Exploring nanobody mutations against a Stutzerimonas head-tail adaptor protein

The target, a head-tail adaptor protein from Stutzerimonas, or possibly one domain of it: MRIGRRRHPMELQKLTRVSDGMGGWQEGWSTIATEWAAVDSVSGDEYFAAAQLQTLLSVKVTMPYRADLTTEWRLIYHGKQFNVKAILPTNDMSEMTLLCEVTAIK

The starting nanobody, numbered sequentially along its chain: QVQLQESGGGLVQAGGSLRLSCTVSGRTEDVLVLGWFRQAAGKGREFVAAMLLIFDLTYHTDSVKGRFTISKDSAKNTMYLQMNSLKPEDTAVYYCAHSSTTRKIYRPESVDNWGQGTQVTVSS

A model of the two together, with the target as the first chain:
Amino acid sequence: MRIGRRRHPMELQKLTRVSDGMGGWQEGWSTIATEWAAVDSVSGDEYFAAAQLQTLLSVKVTMPYRADLTTEWRLIYHGKQFNVKAILPTNDMSEMTLLCEVTAIK
Amino acid sequence: QVQLQESGGGLVQAGGSLRLSCTVSGRTEDVLVLGWFRQAAGKGREFVAAMLLIFDLTYHTDSVKGRFTISKDSAKNTMYLQMNSLKPEDTAVYYCAHSSTTRKIYRPESVDNWGQGTQVTVSS
């Protein structure tokens, strides 16, 4: 058990097309749900050793399993954007781990 | 608009300890990651340690794990690098750095601003 690990409410957002009211469309982020997730660091030699992300400081987000979440979605927490790079369900499919890059939204 | 000021460098015998400080001022809300890089003579800047501030997650390069500890004092807007069991190979100019992203944080190219640097010299 890791001391200090907490769950945080993360907004799950999907990029969608919305009408501009003029017969066209534009893309916008829509909030689909809020999930309580744990956040941890990812070290450089974890399961990303063969992937491009090995040299990046990535963040590991663990939340209840959802079949609909894809790497095209993003998570939002306190004005920070979490870009989903990989999705790894747990062995029993009760949870999923998202490997993310975090960027401040100004 | 983010300013970083290091202190605490100096000359120390091998096996000794030093504590570096980095005080952050200006638009501190723009700082997502605070960290330390170092540059030995004739070499590029290399990653030492960092902290993702929103979750207090820490990262260390392998050569300093167990010897160096990164921490912060949020009330003072100050990050620390406690360096123990120092070796001559740790001799370098140490730079405080910040970034608004975790992408490629080990790489100096991801750094938004640098401090001026503080010299650490470890004698054998």

All structures here, and all gains, losses and neutral effects, are computed rather than measured.

Q: In the binder's CDR3, S100 and T101 hydrogen-bond to target A104, V102 and T103, while K104 touches target L56. What follows from S to R at position 100, T to P at 101 and K to N at 104?

A: The variant ranks far lower, with no reliable pose. Proline cannot donate hydrogen bonds and may disrupt the loop, though the mutations cannot be judged separately.

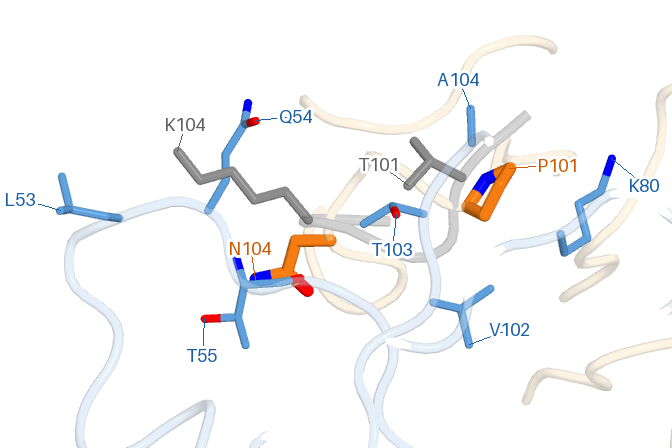
T to P at 101 and K to N at 104 near target T55, V102 and T103, with old side chains gray, new ones orange and target residues blue. Each close-up shows one of several predicted models, with close polar atoms joined by dashes; only those that persist from model to model count as bonds in the text.

Q: Binder I105, in CDR3, rests against target L57. How does I to H at position 105 fare?

A: The predicted effect is neutral, and the parent sequence stays. Histidine keeps the contact, suggesting some tolerance here. Elsewhere, small packing gains accompany the loss of binder R103's salt bridge to target E101.

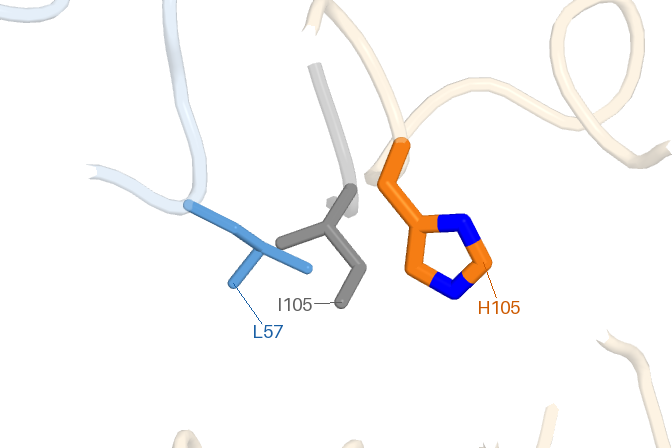
I to H at 105 beside target L57.

Q: Binder L32 (CDR1) touches target K80, V102 and T103. In CDR2, F55 meets target H8, V39, Y77 and F82, and Y59 meets target S41 and L57. What about L to P at position 32, F to L at 55 and Y to D at 59?

A: This is a much poorer predicted binder, without a dependable pose. Proline may distort CDR1, or aspartate may be costly where a ring was packed.

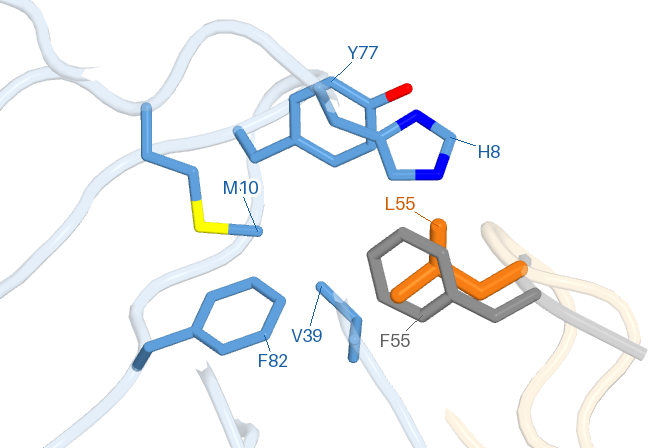
F to L at 55 among target H8, V39, Y77 and F82.

Q: What does L to F at position 32 do to the binder's contact with target K80, V102 and T103?

A: The modelled interaction gets weaker. The ring reaches K80 and V102 but not T103, and binder S100 and T101 lose hydrogen bonds to target A104 and T103. Extra bulk probably displaces CDR3.

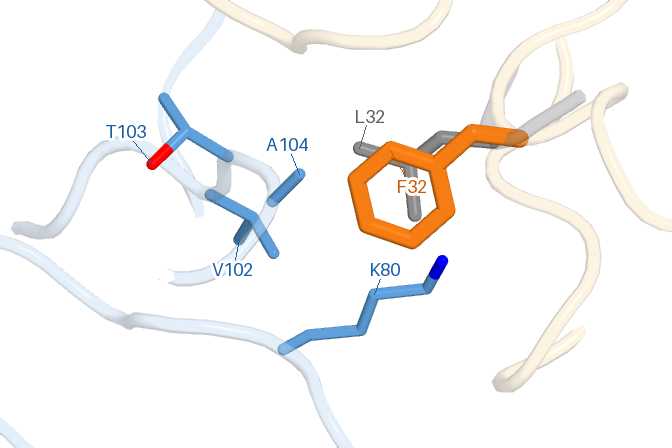
L to F at 32 near target K80, V102 and T103.

Q: Binder F55 sits among target H8, V39, Y77 and F82. What happens with F to L at position 55 alone?

A: It ranks higher and becomes the parent sequence. Leucine keeps the same partners, while binder I54 and L57 gain contact with target F82 and V59, respectively. A smaller side chain may seat CDR2 better in this largely hydrophobic patch, outweighing some lost CDR3 hydrogen bonds.

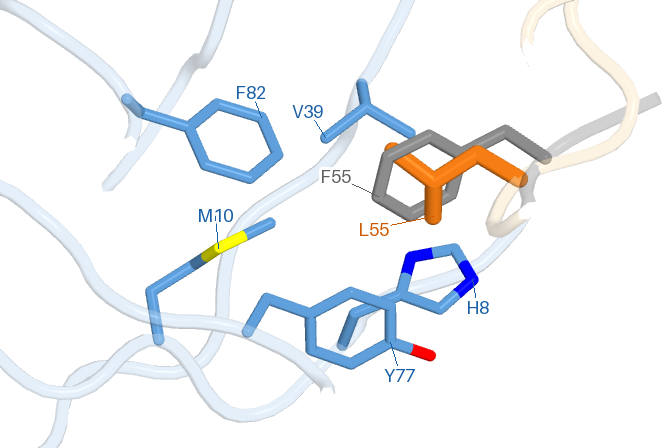
F to L at 55 with target H8, M10, V39, Y77 and F82.

Q: Binder L55 occupies that patch, T102 hydrogen-bonds to target S58 and V102, and K104 touches target L56. How do L to F at position 55, T to G at 102 and K to N at 104 compare?

A: They are predicted to weaken binding greatly. Binder G102 and N104 make backbone hydrogen bonds, but position 102 loses its side-chain packing on target V102. That loss and the return of phenylalanine may both contribute.

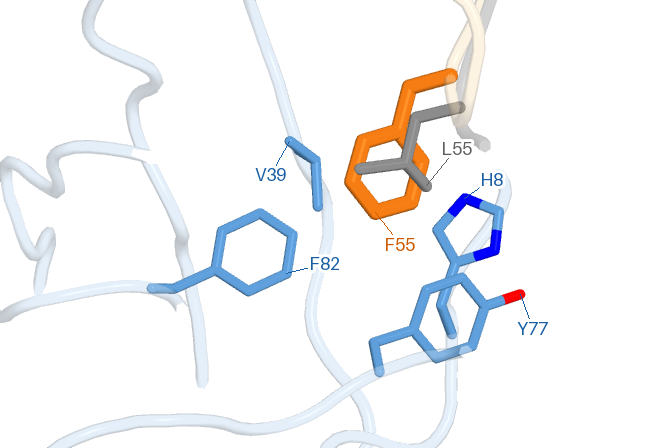
L to F at 55 beside target H8, V39, Y77 and F82.

Q: Binder L55 and T102 have those same contacts, while R107 in CDR3 has no lasting partner. What comes of L to F at position 55, T to P at 102 and R to F at 107?

A: The predicted effect is strongly negative, leaving no trustworthy pose. Proline lacks a backbone NH, so it plausibly disrupts pairing with target V102.

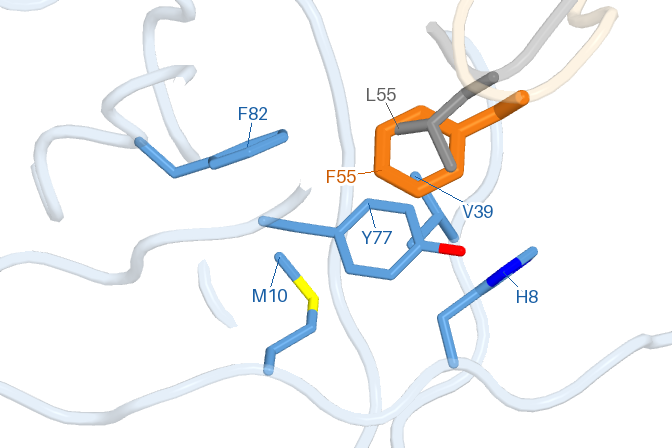
L to F at 55 amid target H8, M10, V39, Y77 and F82.

Q: Binder I54, in CDR2, lies against target K80 and F82. What does I to Y at position 54 bring?

A: The variant ranks far lower and has no convincing pose. The larger ring may fit poorly in this parent sequence, but there are no contacts to confirm that.

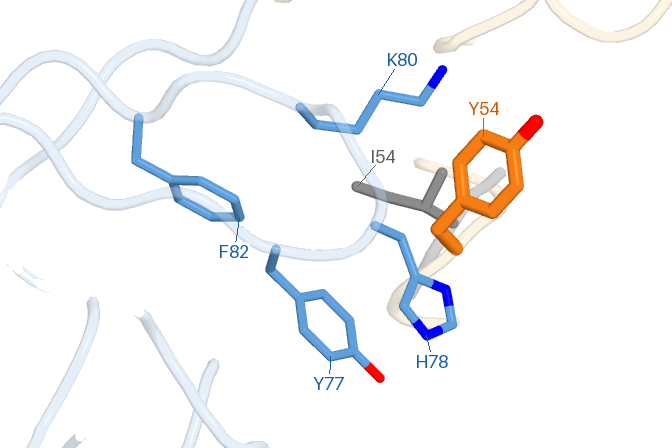
I to Y at 54 near target Y77, H78, K80 and F82.

Q: Binder T102 packs against target V102 and hydrogen-bonds to it and to target S58. What is the effect of T to D at position 102?

A: The modelled interaction gets much weaker, and the pose is uncertain. A negative charge is probably unwelcome between hydrophobic V102 and acidic E101 on the target.

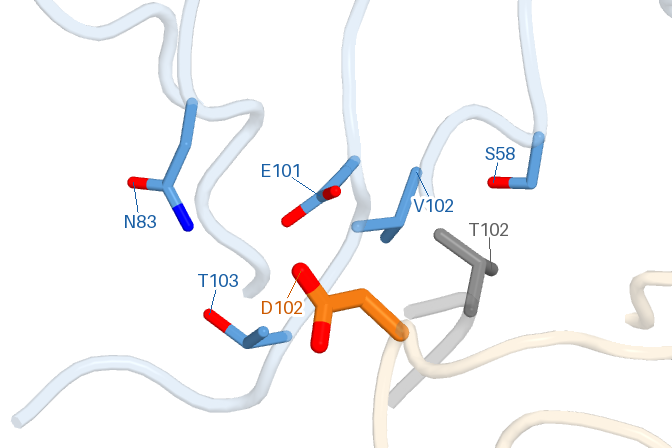
T to D at 102 near target S58, E101 and V102.

Q: Binder Y59 touches target S41 and S58, hydrogen-bonding to the latter's backbone. How does Y to W at position 59 perform?

A: It is a better predicted binder and is carried forward. Tryptophan keeps the hydrogen bond and covers target S41, L57 and V59, while binder L52 reaches target V102. The broader ring likely buries more hydrophobic surface while still offering a hydrogen-bond donor.

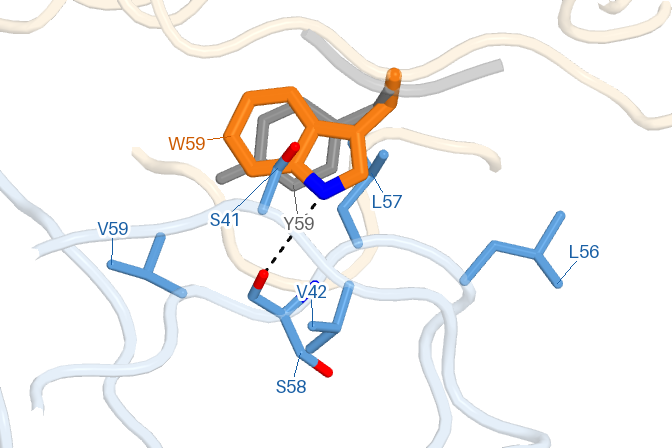
Y to W at 59 beside target S41, L57, S58 and V59.

Q: Binder D30 (CDR1) has no regular partner, I54 touches target K80 and F82, and T101 hydrogen-bonds to target V102's backbone. What about D to G at position 30, I to Y at 54 and T to S at 101?

A: The predicted effect is strongly negative. Binder G30 stays unengaged, Y54 keeps only target K80, and S101 merely grazes the target. Looser contact in both CDR2 and CDR3 may be responsible.

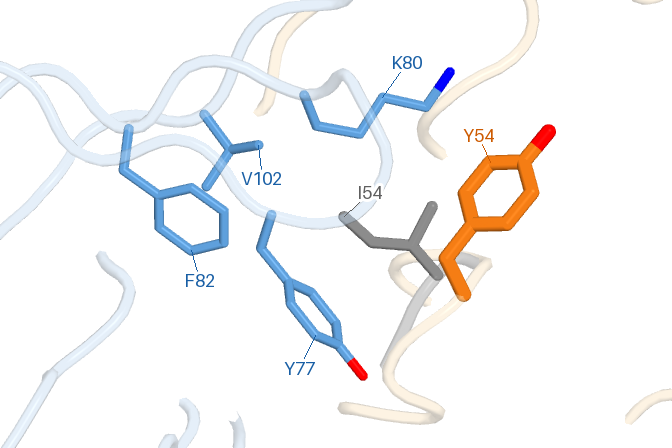
I to Y at 54 with target Y77, K80, F82 and V102.

Q: With W59 in the parent sequence, binder I54 still meets target K80 and F82. What does I to Y at position 54 do alone now?

A: It ranks lower. Tyrosine gives up F82, binder L52 leaves target V102, and binder S100 loses its backbone bond to target A104. With these neighbours, the ring seems to unsettle nearby contacts.

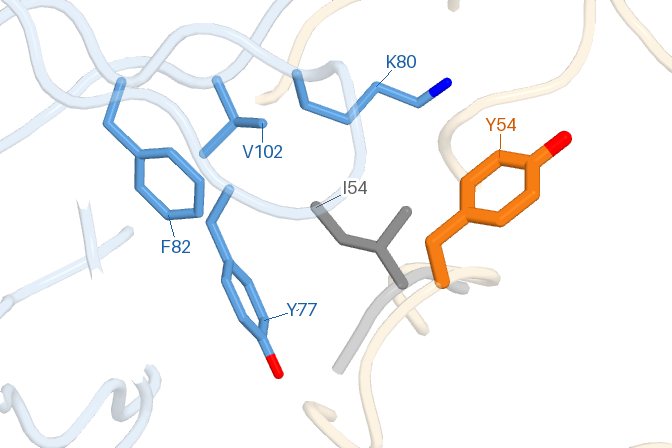
I to Y at 54 beside target K80 and F82.

Q: Binder I54 touches target K80 and F82, while T101 and T102 hydrogen-bond to target V102. What results from I to Y at position 54, T to S at 101 and T to L at 102?

A: The variant is a far poorer predicted binder. Binder L102 adds packing on target L57 and S58, but Y54 loses target F82 and R103 stops packing on target E101. Losing both threonines' side-chain hydrogen bonds may add to the cost.

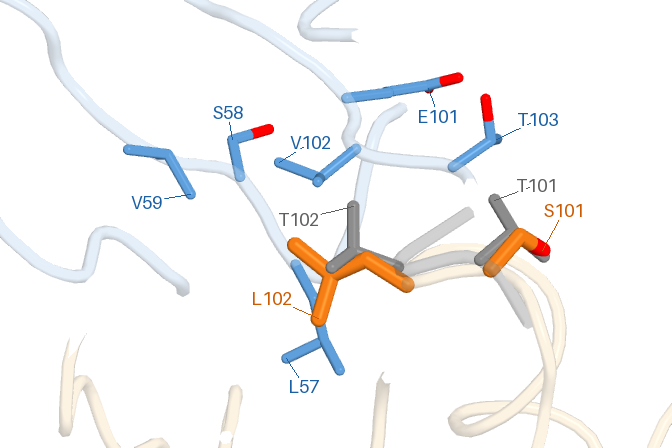
T to L at 102 and T to S at 101 near target L57, S58, V102 and T103.

Q: Binder T102 holds target V102 through both side chain and backbone. How does T to L at position 102 fare alone?

A: It is predicted to weaken binding. Leucine keeps the backbone pairing and packs on target L57, S58 and V102, but the hydroxyl's bond disappears, as does binder T101's bond to V102. Here the added packing apparently cannot compensate.

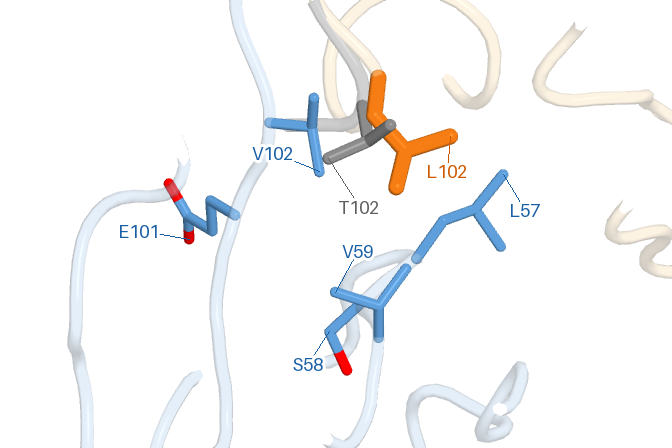
T to L at 102 among target L57, S58 and V102.

Q: Binder L32 touches target K80, V102 and T103, T102 pairs with target V102, and R103 in CDR3 forms a salt bridge with target E101. What about L to F at position 32, T to V at 102 and R to L at 103?

A: The variant ranks much lower, with no credible pose. Phenylalanine was already unfavorable alone, and removing a hydroxyl and a salt bridge may compound that.

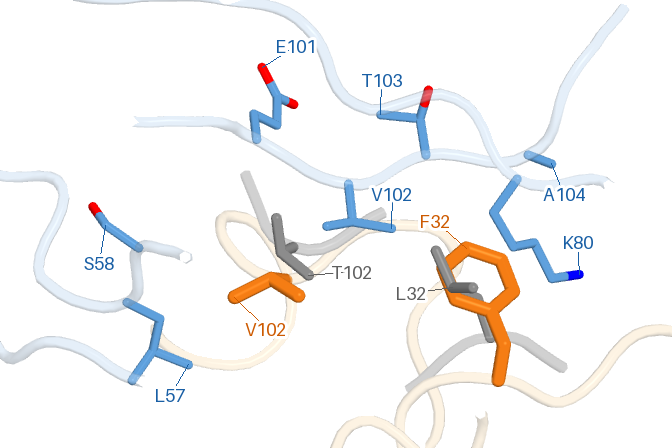
L to F at 32 and T to V at 102 near target K80, E101 and V102.

Q: Binder T102 pairs with target V102's backbone. What happens with T to I at position 102?

A: The modelled interaction gets far weaker. Isoleucine packs on target S58 and V102, and its backbone bonds to S58, but the V102 pairing is gone. Bulky branching next to the backbone may push the chains apart.

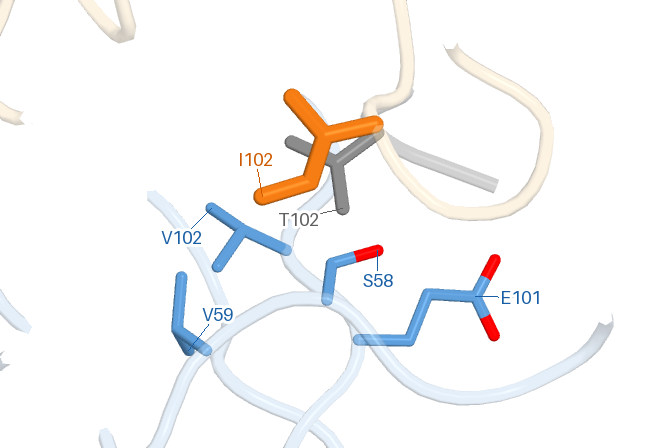
T to I at 102 beside target S58, E101 and V102.

Q: Binder L32 touches target K80, V102 and T103, I54 touches target K80 and F82, and T102 pairs with target V102. What follows from L to A at position 32, I to Y at 54 and T to L at 102?

A: The combination is predicted to strengthen binding and becomes the parent sequence. Binder A32 touches only target T103, Y54 lies against target H78 and K80, and the backbones of binder E29 and V31 now hydrogen-bond to K80. Binder L102 packs on target L57, S58 and V102, keeps the pairing and adds a backbone bond to target E101. Since Y54 and L102 each ranked lower alone, alanine may make room for them, but it is never tested separately.

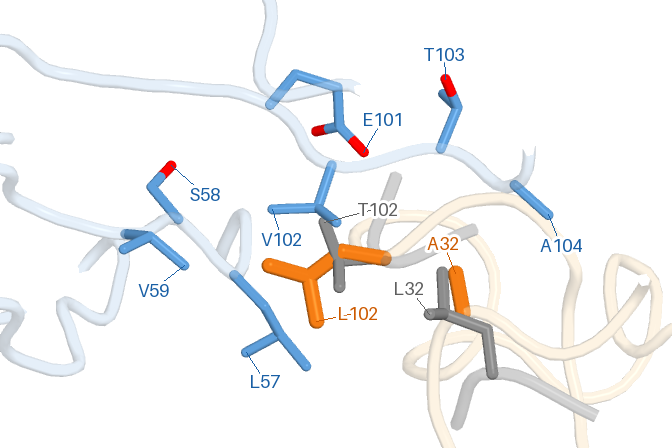
T to L at 102 and L to A at 32 near target L57, S58, V102 and T103.

Q: Binder Y54 touches target H78 and K80, L55 sits among target H8, V39, Y77 and F82, and Y106 in CDR3 meets target T55 and L57. How do Y to F at position 54, L to G at 55 and Y to F at 106 fare?

A: The predicted effect is strongly negative, and no dependable pose emerges. Glycine would leave the hydrophobic patch uncovered, a likely cause, though the lost hydroxyls could also matter.

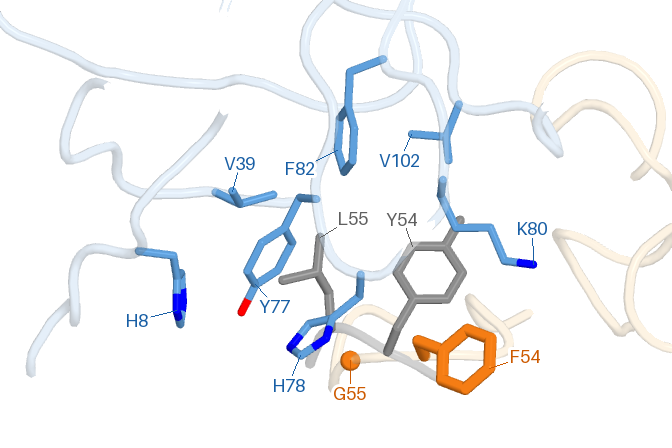
Y to F at 54 and L to G at 55 near target V39, Y77, H78, K80 and F82.

The best design carries L to A at position 32, I to Y at 54, F to L at 55, Y to W at 59 and T to L at 102. It ranks far higher than the start, with moderate confidence in its predicted interface. Its sequence is: QVQLQESGGGLVQAGGSLRLSCTVSGRTEDVAVLGWFRQAAGKGREFVAAMLLYLDLTWHTDSVKGRFTISKDSAKNTMYLQMNSLKPEDTAVYYCAHSSTLRKIYRPESVDNWGQGTQVTVSS

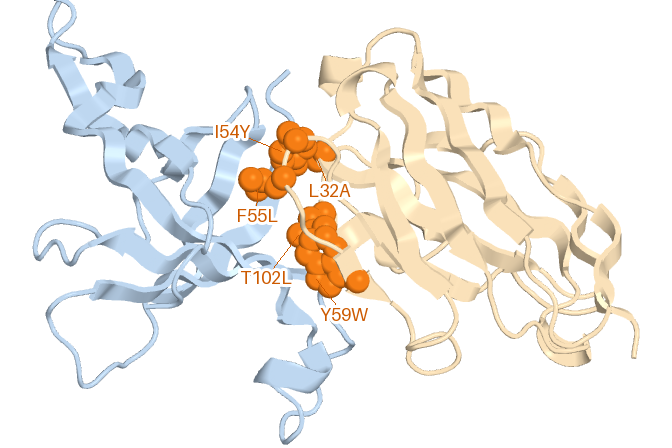
The final complex, with the target pale blue, the binder pale orange and side chains differing from the start as orange spheres.

Against this target, the predictions favor a binder whose CDR2 covers hydrophobic surface: leucine over phenylalanine at position 55, facing target V39, Y77 and F82, and tryptophan over tyrosine at 59, facing target S41, L57 and V59. They also favor CDR3 backbone pairing, from binder positions 100 and 102 to target A104 and V102, with binder R103 kept beside target E101.

Binder positions 32, 54 and 102 are best considered together. Tyrosine at 54 and leucine at 102 are favored only in the variant that also has alanine at 32; otherwise isoleucine and threonine rank higher. The predictions discourage phenylalanine at 32 and aspartate or isoleucine at 102. Proline in the contacting loops and glycine at 55 or 102 also look unfavorable, although they appear only alongside other mutations.